Substitutions in an antibody against a ribbon-helix-helix protein

The target is a ribbon-helix-helix domain-containing protein from Sphingomonadales: MSEVPVSGASGPDAASPFGPPVKRSVTIAGHQTAISLEPIFWAALRVEAVRQELPINALIARIDLDRMSADPAPNLASAIRCWLFDRQAAASDKNYSQ

The starting antibody Fv, numbered sequentially along each chain: VH: EVTLKESGPALVKPTQTLTLTCTFSGFSLSTDLMGVGWIRQPPGKALEWLANIDDDDIKVYNPSLKNRLTISKDTSKNQVVLTMTNMDPVDTATYYCARIDQVDFDVWGQGTMVTVSS VL: DIQMTQSPSSLSASVGDRVTITCLASEDIFKFLAWYQQKPGKAPKLLIYAASNLQSGVPSRFSGSGSGTDYTLTISSLQPEDFATYYCQQNFKLPWTFGGGTKVEIK

The two are predicted to dock like this:
Amino acid sequence: MSEVPVSGASGPDAASPFGPPVKRSVTIAGHQTAISLEPIFWAALRVEAVRQELPINALIARIDLDRMSADPAPNLASAIRCWLFDRQAAASDKNYSQ
Amino acid sequence: EVTLKESGPALVKPTQTLTLTCTFSGFSLSTDLMGVGWIRQPPGKALEWLANIDDDDIKVYNPSLKNRLTISKDTSKNQVVLTMTNMDPVDTATYYCARIDQVDFDVWGQGTMVTVSS
Amino acid sequence: DIQMTQSPSSLSASVGDRVTITCLASEDIFKFLAWYQQKPGKAPKLLIYAASNLQSGVPSRFSGSGSGTDYTLTISSLQPEDFATYYCQQNFKLPWTFGGGTKVEIK
Repeated sequence: MSEVPVSGASGPDAASPFGPPVKRSVTIAGHQTAISLEPIFWAALRVEAVRQELPINALIARIDLDRMSADPAPNLASAIRCWLFDRQAAASDKNYSQ
Repeated sequence: EVTLKESGPALVKPTQTLTLTCTFSGFSLSTDLMGVGWIRQPPGKALEWLANIDDDDIKVYNPSLKNRLTISKDTSKNQVVLTMTNMDPVDTATYYCARIDQVDFDVWGQGTMVTVSS
Repeated sequence: DIQMTQSPSSLSASVGDRVTITCLASEDIFKFLAWYQQKPGKAPKLLIYAASNLQSGVPSRFSGSGSGTDYTLTISSLQPEDFATYYCQQNFKLPWTFGGGTKVEIK
């Protein structure tokens, strides 16, 4: 099975996908929260936010609501990584080998 | 201290292209979750959002302006430029640039009045 | 597009009055709502972000509340410098949209 490239959010100046987590404080749904994600996940969030016509904070707020329906609910950073992976898996559905 | 200042022509003829420059200081567009946006206000009317550009060069536009807008930045000059094509008298307004802290316009320029008439 | 409906469009009040301005969104905006104050000939000034958080340097007599589609700006004791036009704005979904404004005038 061929490897599917990482999403096109990365430009020619993109750092290694293996950078340390970057912590950002974001305001979502009236609350400030700190989120630590590796740069590749921050980049993927920005791409997806553009596709959905949402600010990145609004996209994170939607993911935050979705994780609350899980039992047990994962922490927000974990939920974001899982959510992003799940969307990539859905996108690769078209590329099954013949 | 964070400041922003709009510059450009005060008078534009119909069909011409408007170019506005926002020059800012006290922050950088290389700082995470920072951006600059443009907002206009026709005389005596409400505010209307036009476009944003952020630290990652992500650009978003008000779709009601149907590809008339282009936003760009020059990080080395601390400038953001807005271009609006095919100007019409209904586009007469005060044009503001403002810093975006995450999603909020937290510091505004003084605004520049642009009149579109023959 | 998310429509923001502000009411009232204008009001008259005396110094010391409690003033309440409402803002209704056409769909849930999940507290992605800002309030701005604008005086004649001046740029808007951010007062409240994320529905209820007071911007640095803004007097504590200003407060914001609400959730879902219904949001409120309250001035607990109106001061002479508070006579201005107030705008709400949603920043949840593009295009970002403003309310029509509420002009607060001296009685």

Nothing here comes from an experiment; all structures and effects on binding are computed.

Does light-chain L94Y gain or lose affinity for the target? It gains a great deal of predicted affinity. In CDR-L3, leucine touches only target E53, with which it shares a backbone hydrogen bond. Tyrosine keeps both interactions and also reaches target L54 and P55, so its ring probably covers this loop better. This design becomes the reference.

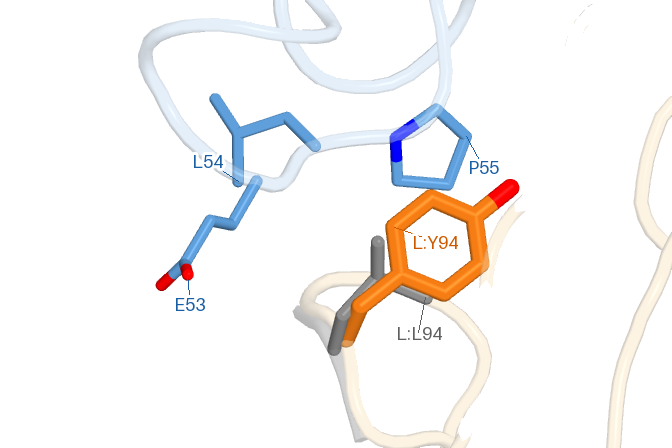
Light-chain L94Y, with the old side chain gray, the new one orange and target E53, L54 and P55 blue. In every panel, a dashed line is a polar contact in that particular model; some don't hold up in repeat predictions, and the text doesn't count them.

Is there any binding penalty from light-chain K93R? None is predicted, and no bonus either, so lysine stays. Both CDR-L3 side chains rest against target L54. Arginine also brings its positive charge near target R62, apparently at little net cost.

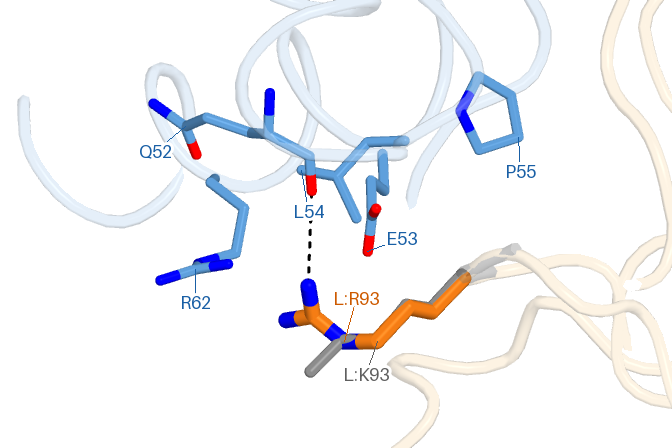
Light-chain K93R beside target L54 and R62.

Is light-chain Y94A harmful or helpful? Very harmful, according to the prediction. The design has no reliable placement on the target, but a methyl group presumably cannot replace tyrosine's coverage of target E53, L54 and P55.

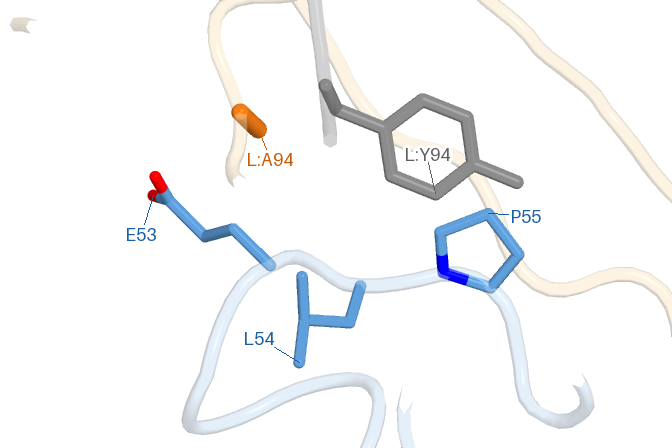
Light-chain Y94A beside target E53, L54 and P55.

Would heavy-chain Q102M be a step backward? Yes, modelled binding worsens sharply. This CDR-H3 glutamine hydrogen-bonds to the target's strand backbone at S25 and T27, and to target N57, while touching target V26. Methionine's contacts are uncertain, but it is similar in length and lacks the amide, suggesting that those bonds matter.

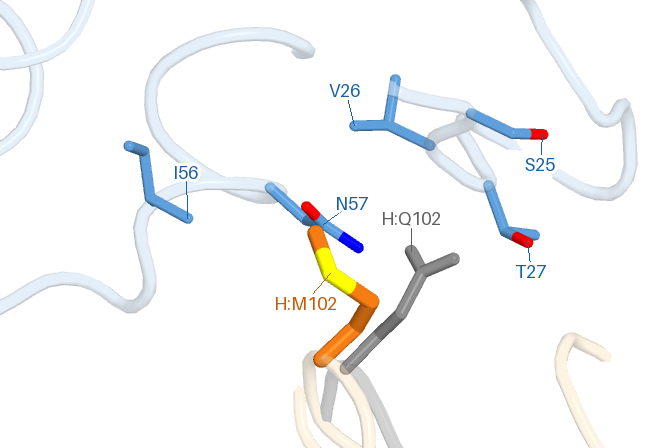
Heavy-chain Q102M with target S25, V26, T27 and N57.

Does heavy-chain Q102T show enhanced affinity over the reference? No, predicted affinity is greatly diminished, and no dependable bound structure emerges. Threonine can form hydrogen bonds, but is probably too short to bridge the target's strand and its helical residue N57.

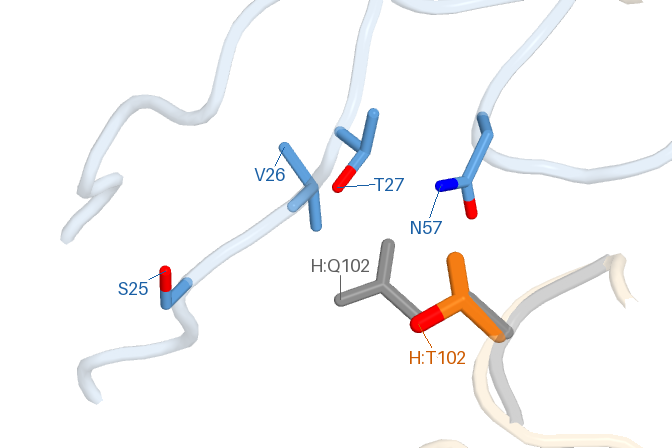
Heavy-chain Q102T laid onto the reference pose, near target S25, T27 and N57.

Does light-chain Y94E improve complementarity at the interface? No, computed binding is far worse. Where this design would sit is unclear, but glutamate removes the ring and could put a negative charge beside target E53, both plausible costs.

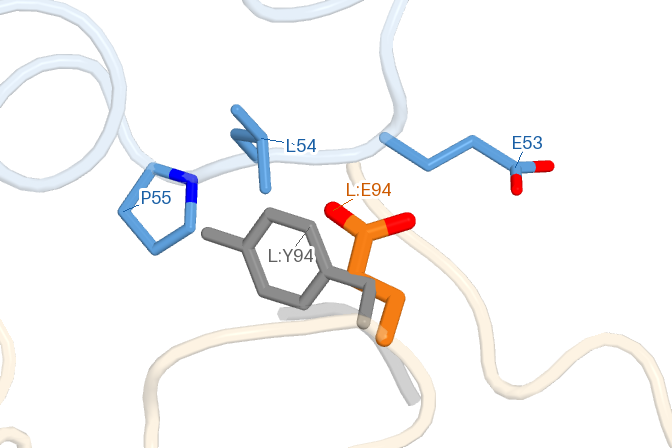
Light-chain Y94E laid onto the reference pose, near target E53, L54 and P55.

Does light-chain F92Y gain or lose affinity? It is predicted to lose heavily. In CDR-L3, phenylalanine lies against A58 and R62 on a target helix. Tyrosine's added hydroxyl may lack room or a hydrogen-bond partner, though the modelled complex is too uncertain to tell.

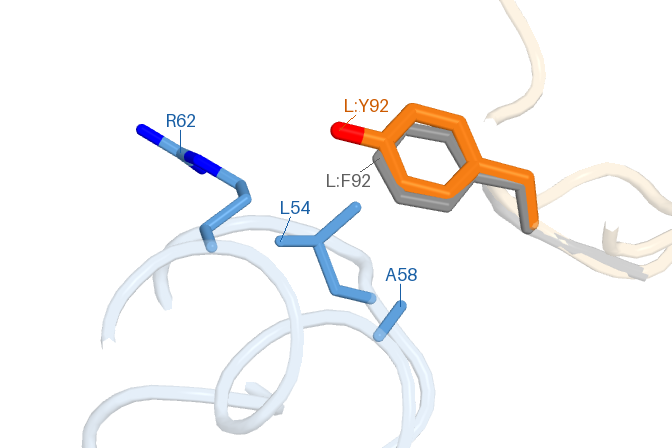
Light-chain F92Y overlaid on the reference pose, near target A58 and R62.

Does heavy-chain Q102Y carry a binding penalty? Yes, a large one is predicted, with no trustworthy arrangement of the complex. A bulky, rigid ring seems unable to reproduce glutamine's hydrogen bonds to target S25, T27 and N57.

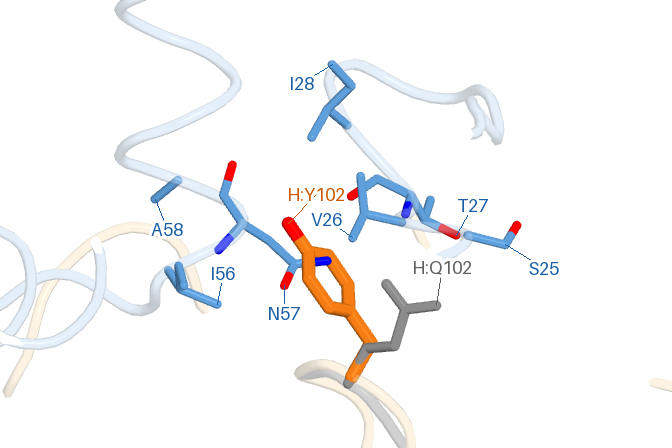
Heavy-chain Q102Y overlaid on the reference pose, near target S25, T27 and N57.

Does light-chain F92I harm or help? It harms predicted binding badly. The new contacts cannot be assigned, but branched isoleucine may fit target A58 and R62 less well than a flat ring. Since tyrosine also fares poorly, neither hydrophobicity nor aromaticity alone seems enough.

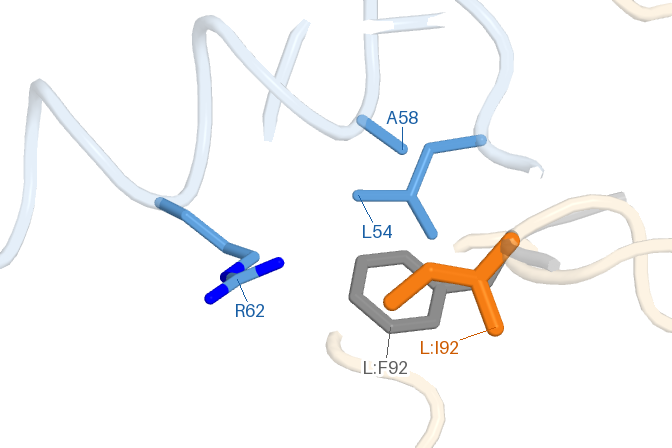
Light-chain F92I laid onto the reference pose, near target A58 and R62.

Would heavy-chain D55H set this binder back? No, it is a predicted step forward. This CDR-H2 aspartate pairs with target R46 in the starting design, but has no consistent target contact in the reference, and histidine makes none either. Elsewhere, heavy-chain D32 loses its salt bridge to target R24. The contacts do not explain the gain. The substitution joins light-chain L94Y in the reference.

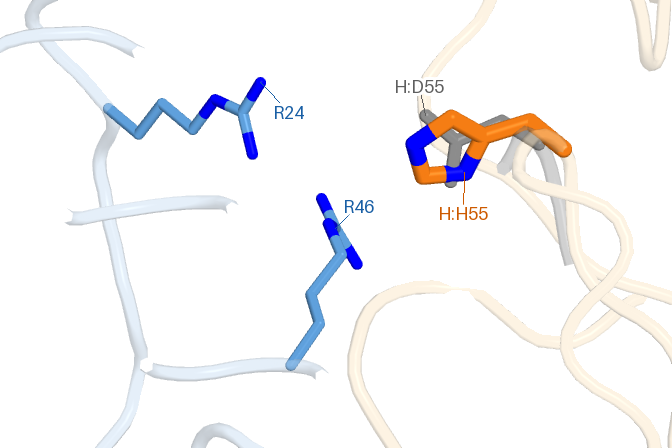
Heavy-chain D55H with target R24 and R46.

Does light-chain Y94V enhance affinity over the reference? No, computed affinity falls steeply. Valine retains the backbone hydrogen bond and packing with target E53, but loses target L54 and P55. The binder shifts, and heavy-chain D32 now touches target R24. As with leucine, the likely shortcoming is incomplete coverage of the loop.

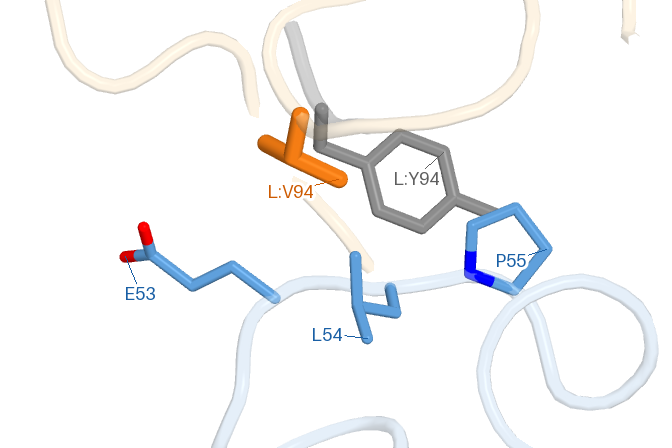
Light-chain Y94V beside target E53, L54 and P55.

Does light-chain F32Y improve the fit to the target? No, predicted binding is much worse. This CDR-L1 phenylalanine nestles against target I28 on the strand and N57, A58 and A61 on the helix. The tyrosine design cannot be placed reliably, but burying a hydroxyl in that largely nonpolar patch could be costly.

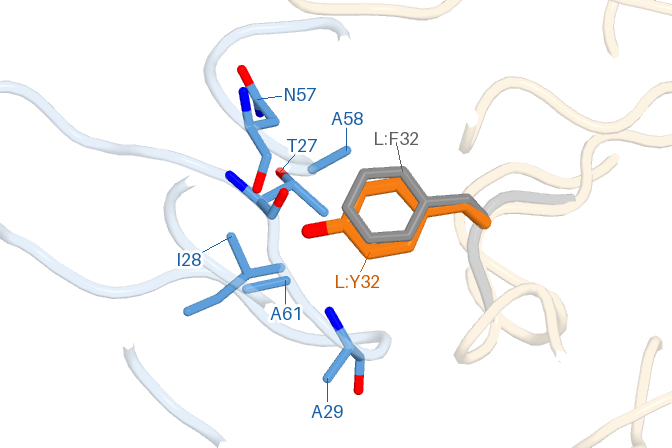
Light-chain F32Y overlaid on the reference pose, near target I28, N57, A58 and A61.

Does heavy-chain D32W gain or lose affinity? It gains predicted affinity. In the reference, this CDR-H1 aspartate has no stable partner on the target. Tryptophan lies against target R24, V26 and W42 and hydrogen-bonds to the backbone of target S25, while heavy-chain L33 picks up target I56. A broad ring that can also donate a hydrogen bond appears well suited to this strand. The substitution is carried into the reference.

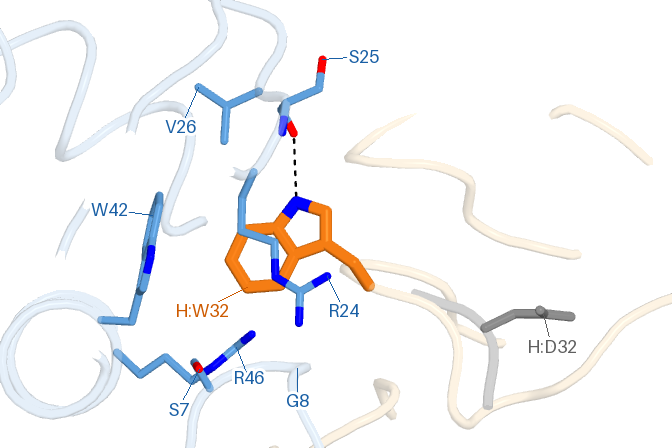
Heavy-chain D32W, with the old binder laid onto the new pose, near target R24, S25, V26 and W42.

Any binding penalty from light-chain F32L? Yes, a penalty is predicted. Leucine keeps contact with target A58 but gives up I28, N57 and A61, suggesting that it cannot span strand and helix as phenylalanine does. Meanwhile, light-chain F30 gains contact with target R62, and heavy-chain Q102 loses its packing against target V26.

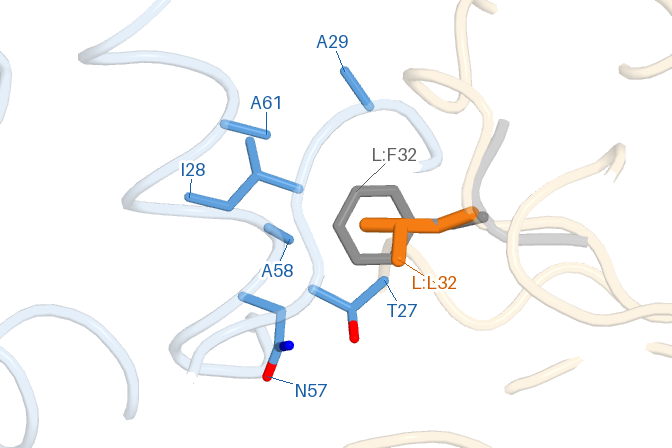
Light-chain F32L with target I28, N57, A58 and A61.

Is heavy-chain D56M harmful or helpful? Neither, going by the prediction. In CDR-H2, aspartate both touches target R46 and forms a salt bridge with it. Methionine keeps only the packing, so this particular charge pair seems dispensable. The reference stays as it is.

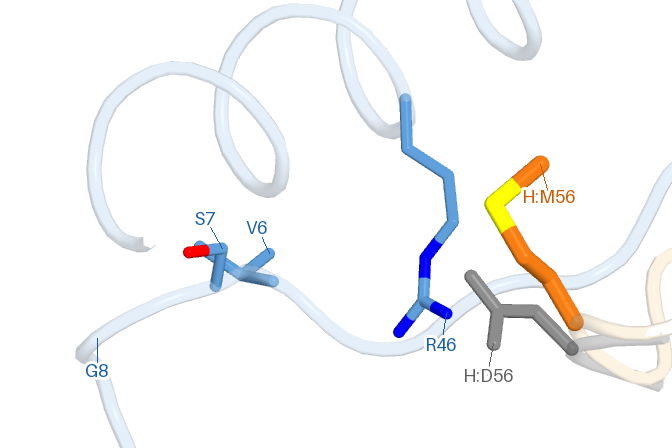
Heavy-chain D56M with target V6, S7, G8 and R46.

Would heavy-chain D56W be a step backward? No, in modelled binding it is more like standing still. Tryptophan trades the salt bridge for a backbone hydrogen bond to target R46, and touches both R46 and target I56. The gains and losses may cancel, and aspartate is retained.

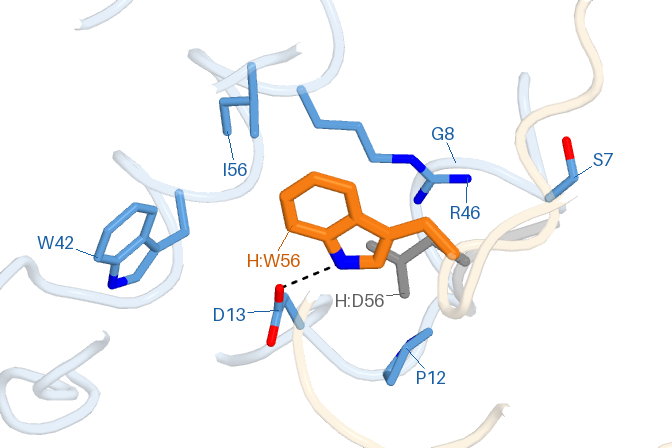
Heavy-chain D56W with target W42, R46 and I56.

Does light-chain K31H show higher affinity than the reference? No, predicted affinity is comparable, and lysine stays. This CDR-L1 lysine meets target loop residues A29 and G30, whereas histidine meets only A29. The lost contact apparently contributes little.

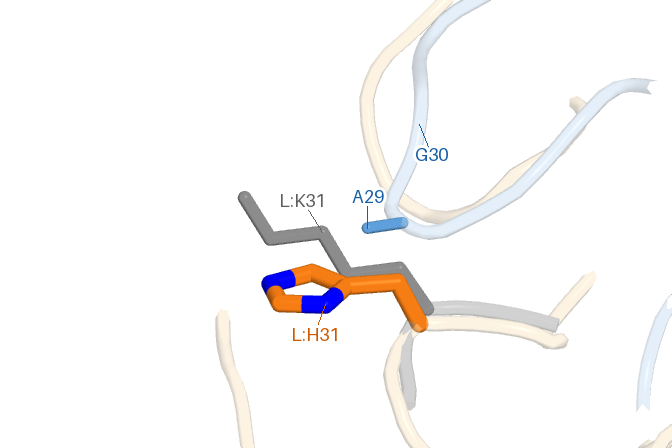
Light-chain K31H beside target A29 and G30.

Does light-chain N53E improve complementarity? No, computed binding is essentially unchanged. In CDR-L2, asparagine hydrogen-bonds to the backbone of target G30, while glutamate simply rests against that residue. Light-chain K31 loses target A29 and light-chain A50 loses target G30, as heavy-chain Q102 gains packing against target T27. This edge of the interface seems to tolerate rearrangement, and asparagine is kept.

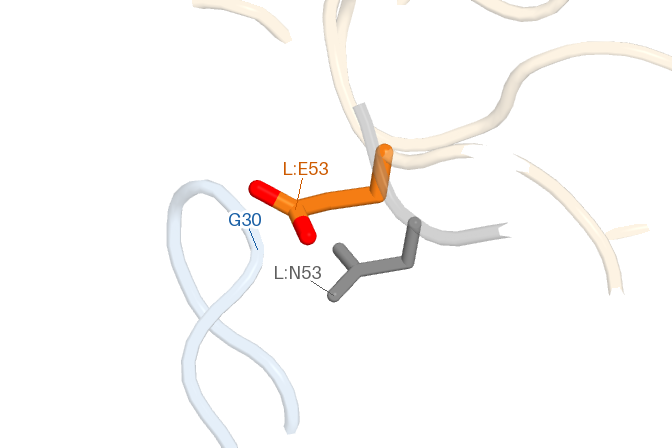
Light-chain N53E beside target G30.

The best design combines light-chain L94Y with heavy-chain D55H and D32W, and is predicted to bind far better than the start: VH: EVTLKESGPALVKPTQTLTLTCTFSGFSLSTWLMGVGWIRQPPGKALEWLANIDHDDIKVYNPSLKNRLTISKDTSKNQVVLTMTNMDPVDTATYYCARIDQVDFDVWGQGTMVTVSS VL: DIQMTQSPSSLSASVGDRVTITCLASEDIFKFLAWYQQKPGKAPKLLIYAASNLQSGVPSRFSGSGSGTDYTLTISSLQPEDFATYYCQQNFKYPWTFGGGTKVEIK

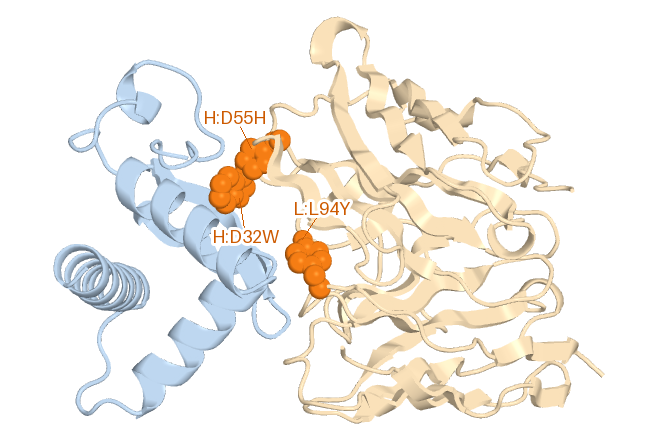
The final complex, with the target pale blue, the binder pale orange and side chains that differ from the start as orange spheres.

The predictions favor a binder that covers this target with well-matched aromatic rings. They prefer tyrosine at light-chain 94 over the target loop from E53 to P55, and tryptophan at heavy-chain 32 against target R24, V26 and W42. Along the target helix around A58, they favor phenylalanine at light-chain 32 and 92. The key polar residue appears to be glutamine at heavy-chain 102, linking the target's strand backbone to its N57. Histidine is preferred to aspartate at heavy-chain 55, for no evident structural reason.

Heavy-chain 56 and light-chain 31, 53 and 93 accept the substitutions tried without clear predicted benefit. The changes to avoid are replacing the heavy-chain 102 amide, putting a smaller or acidic side chain at light-chain 94, and swapping either light-chain phenylalanine at 32 or 92 for an aliphatic residue or even for tyrosine.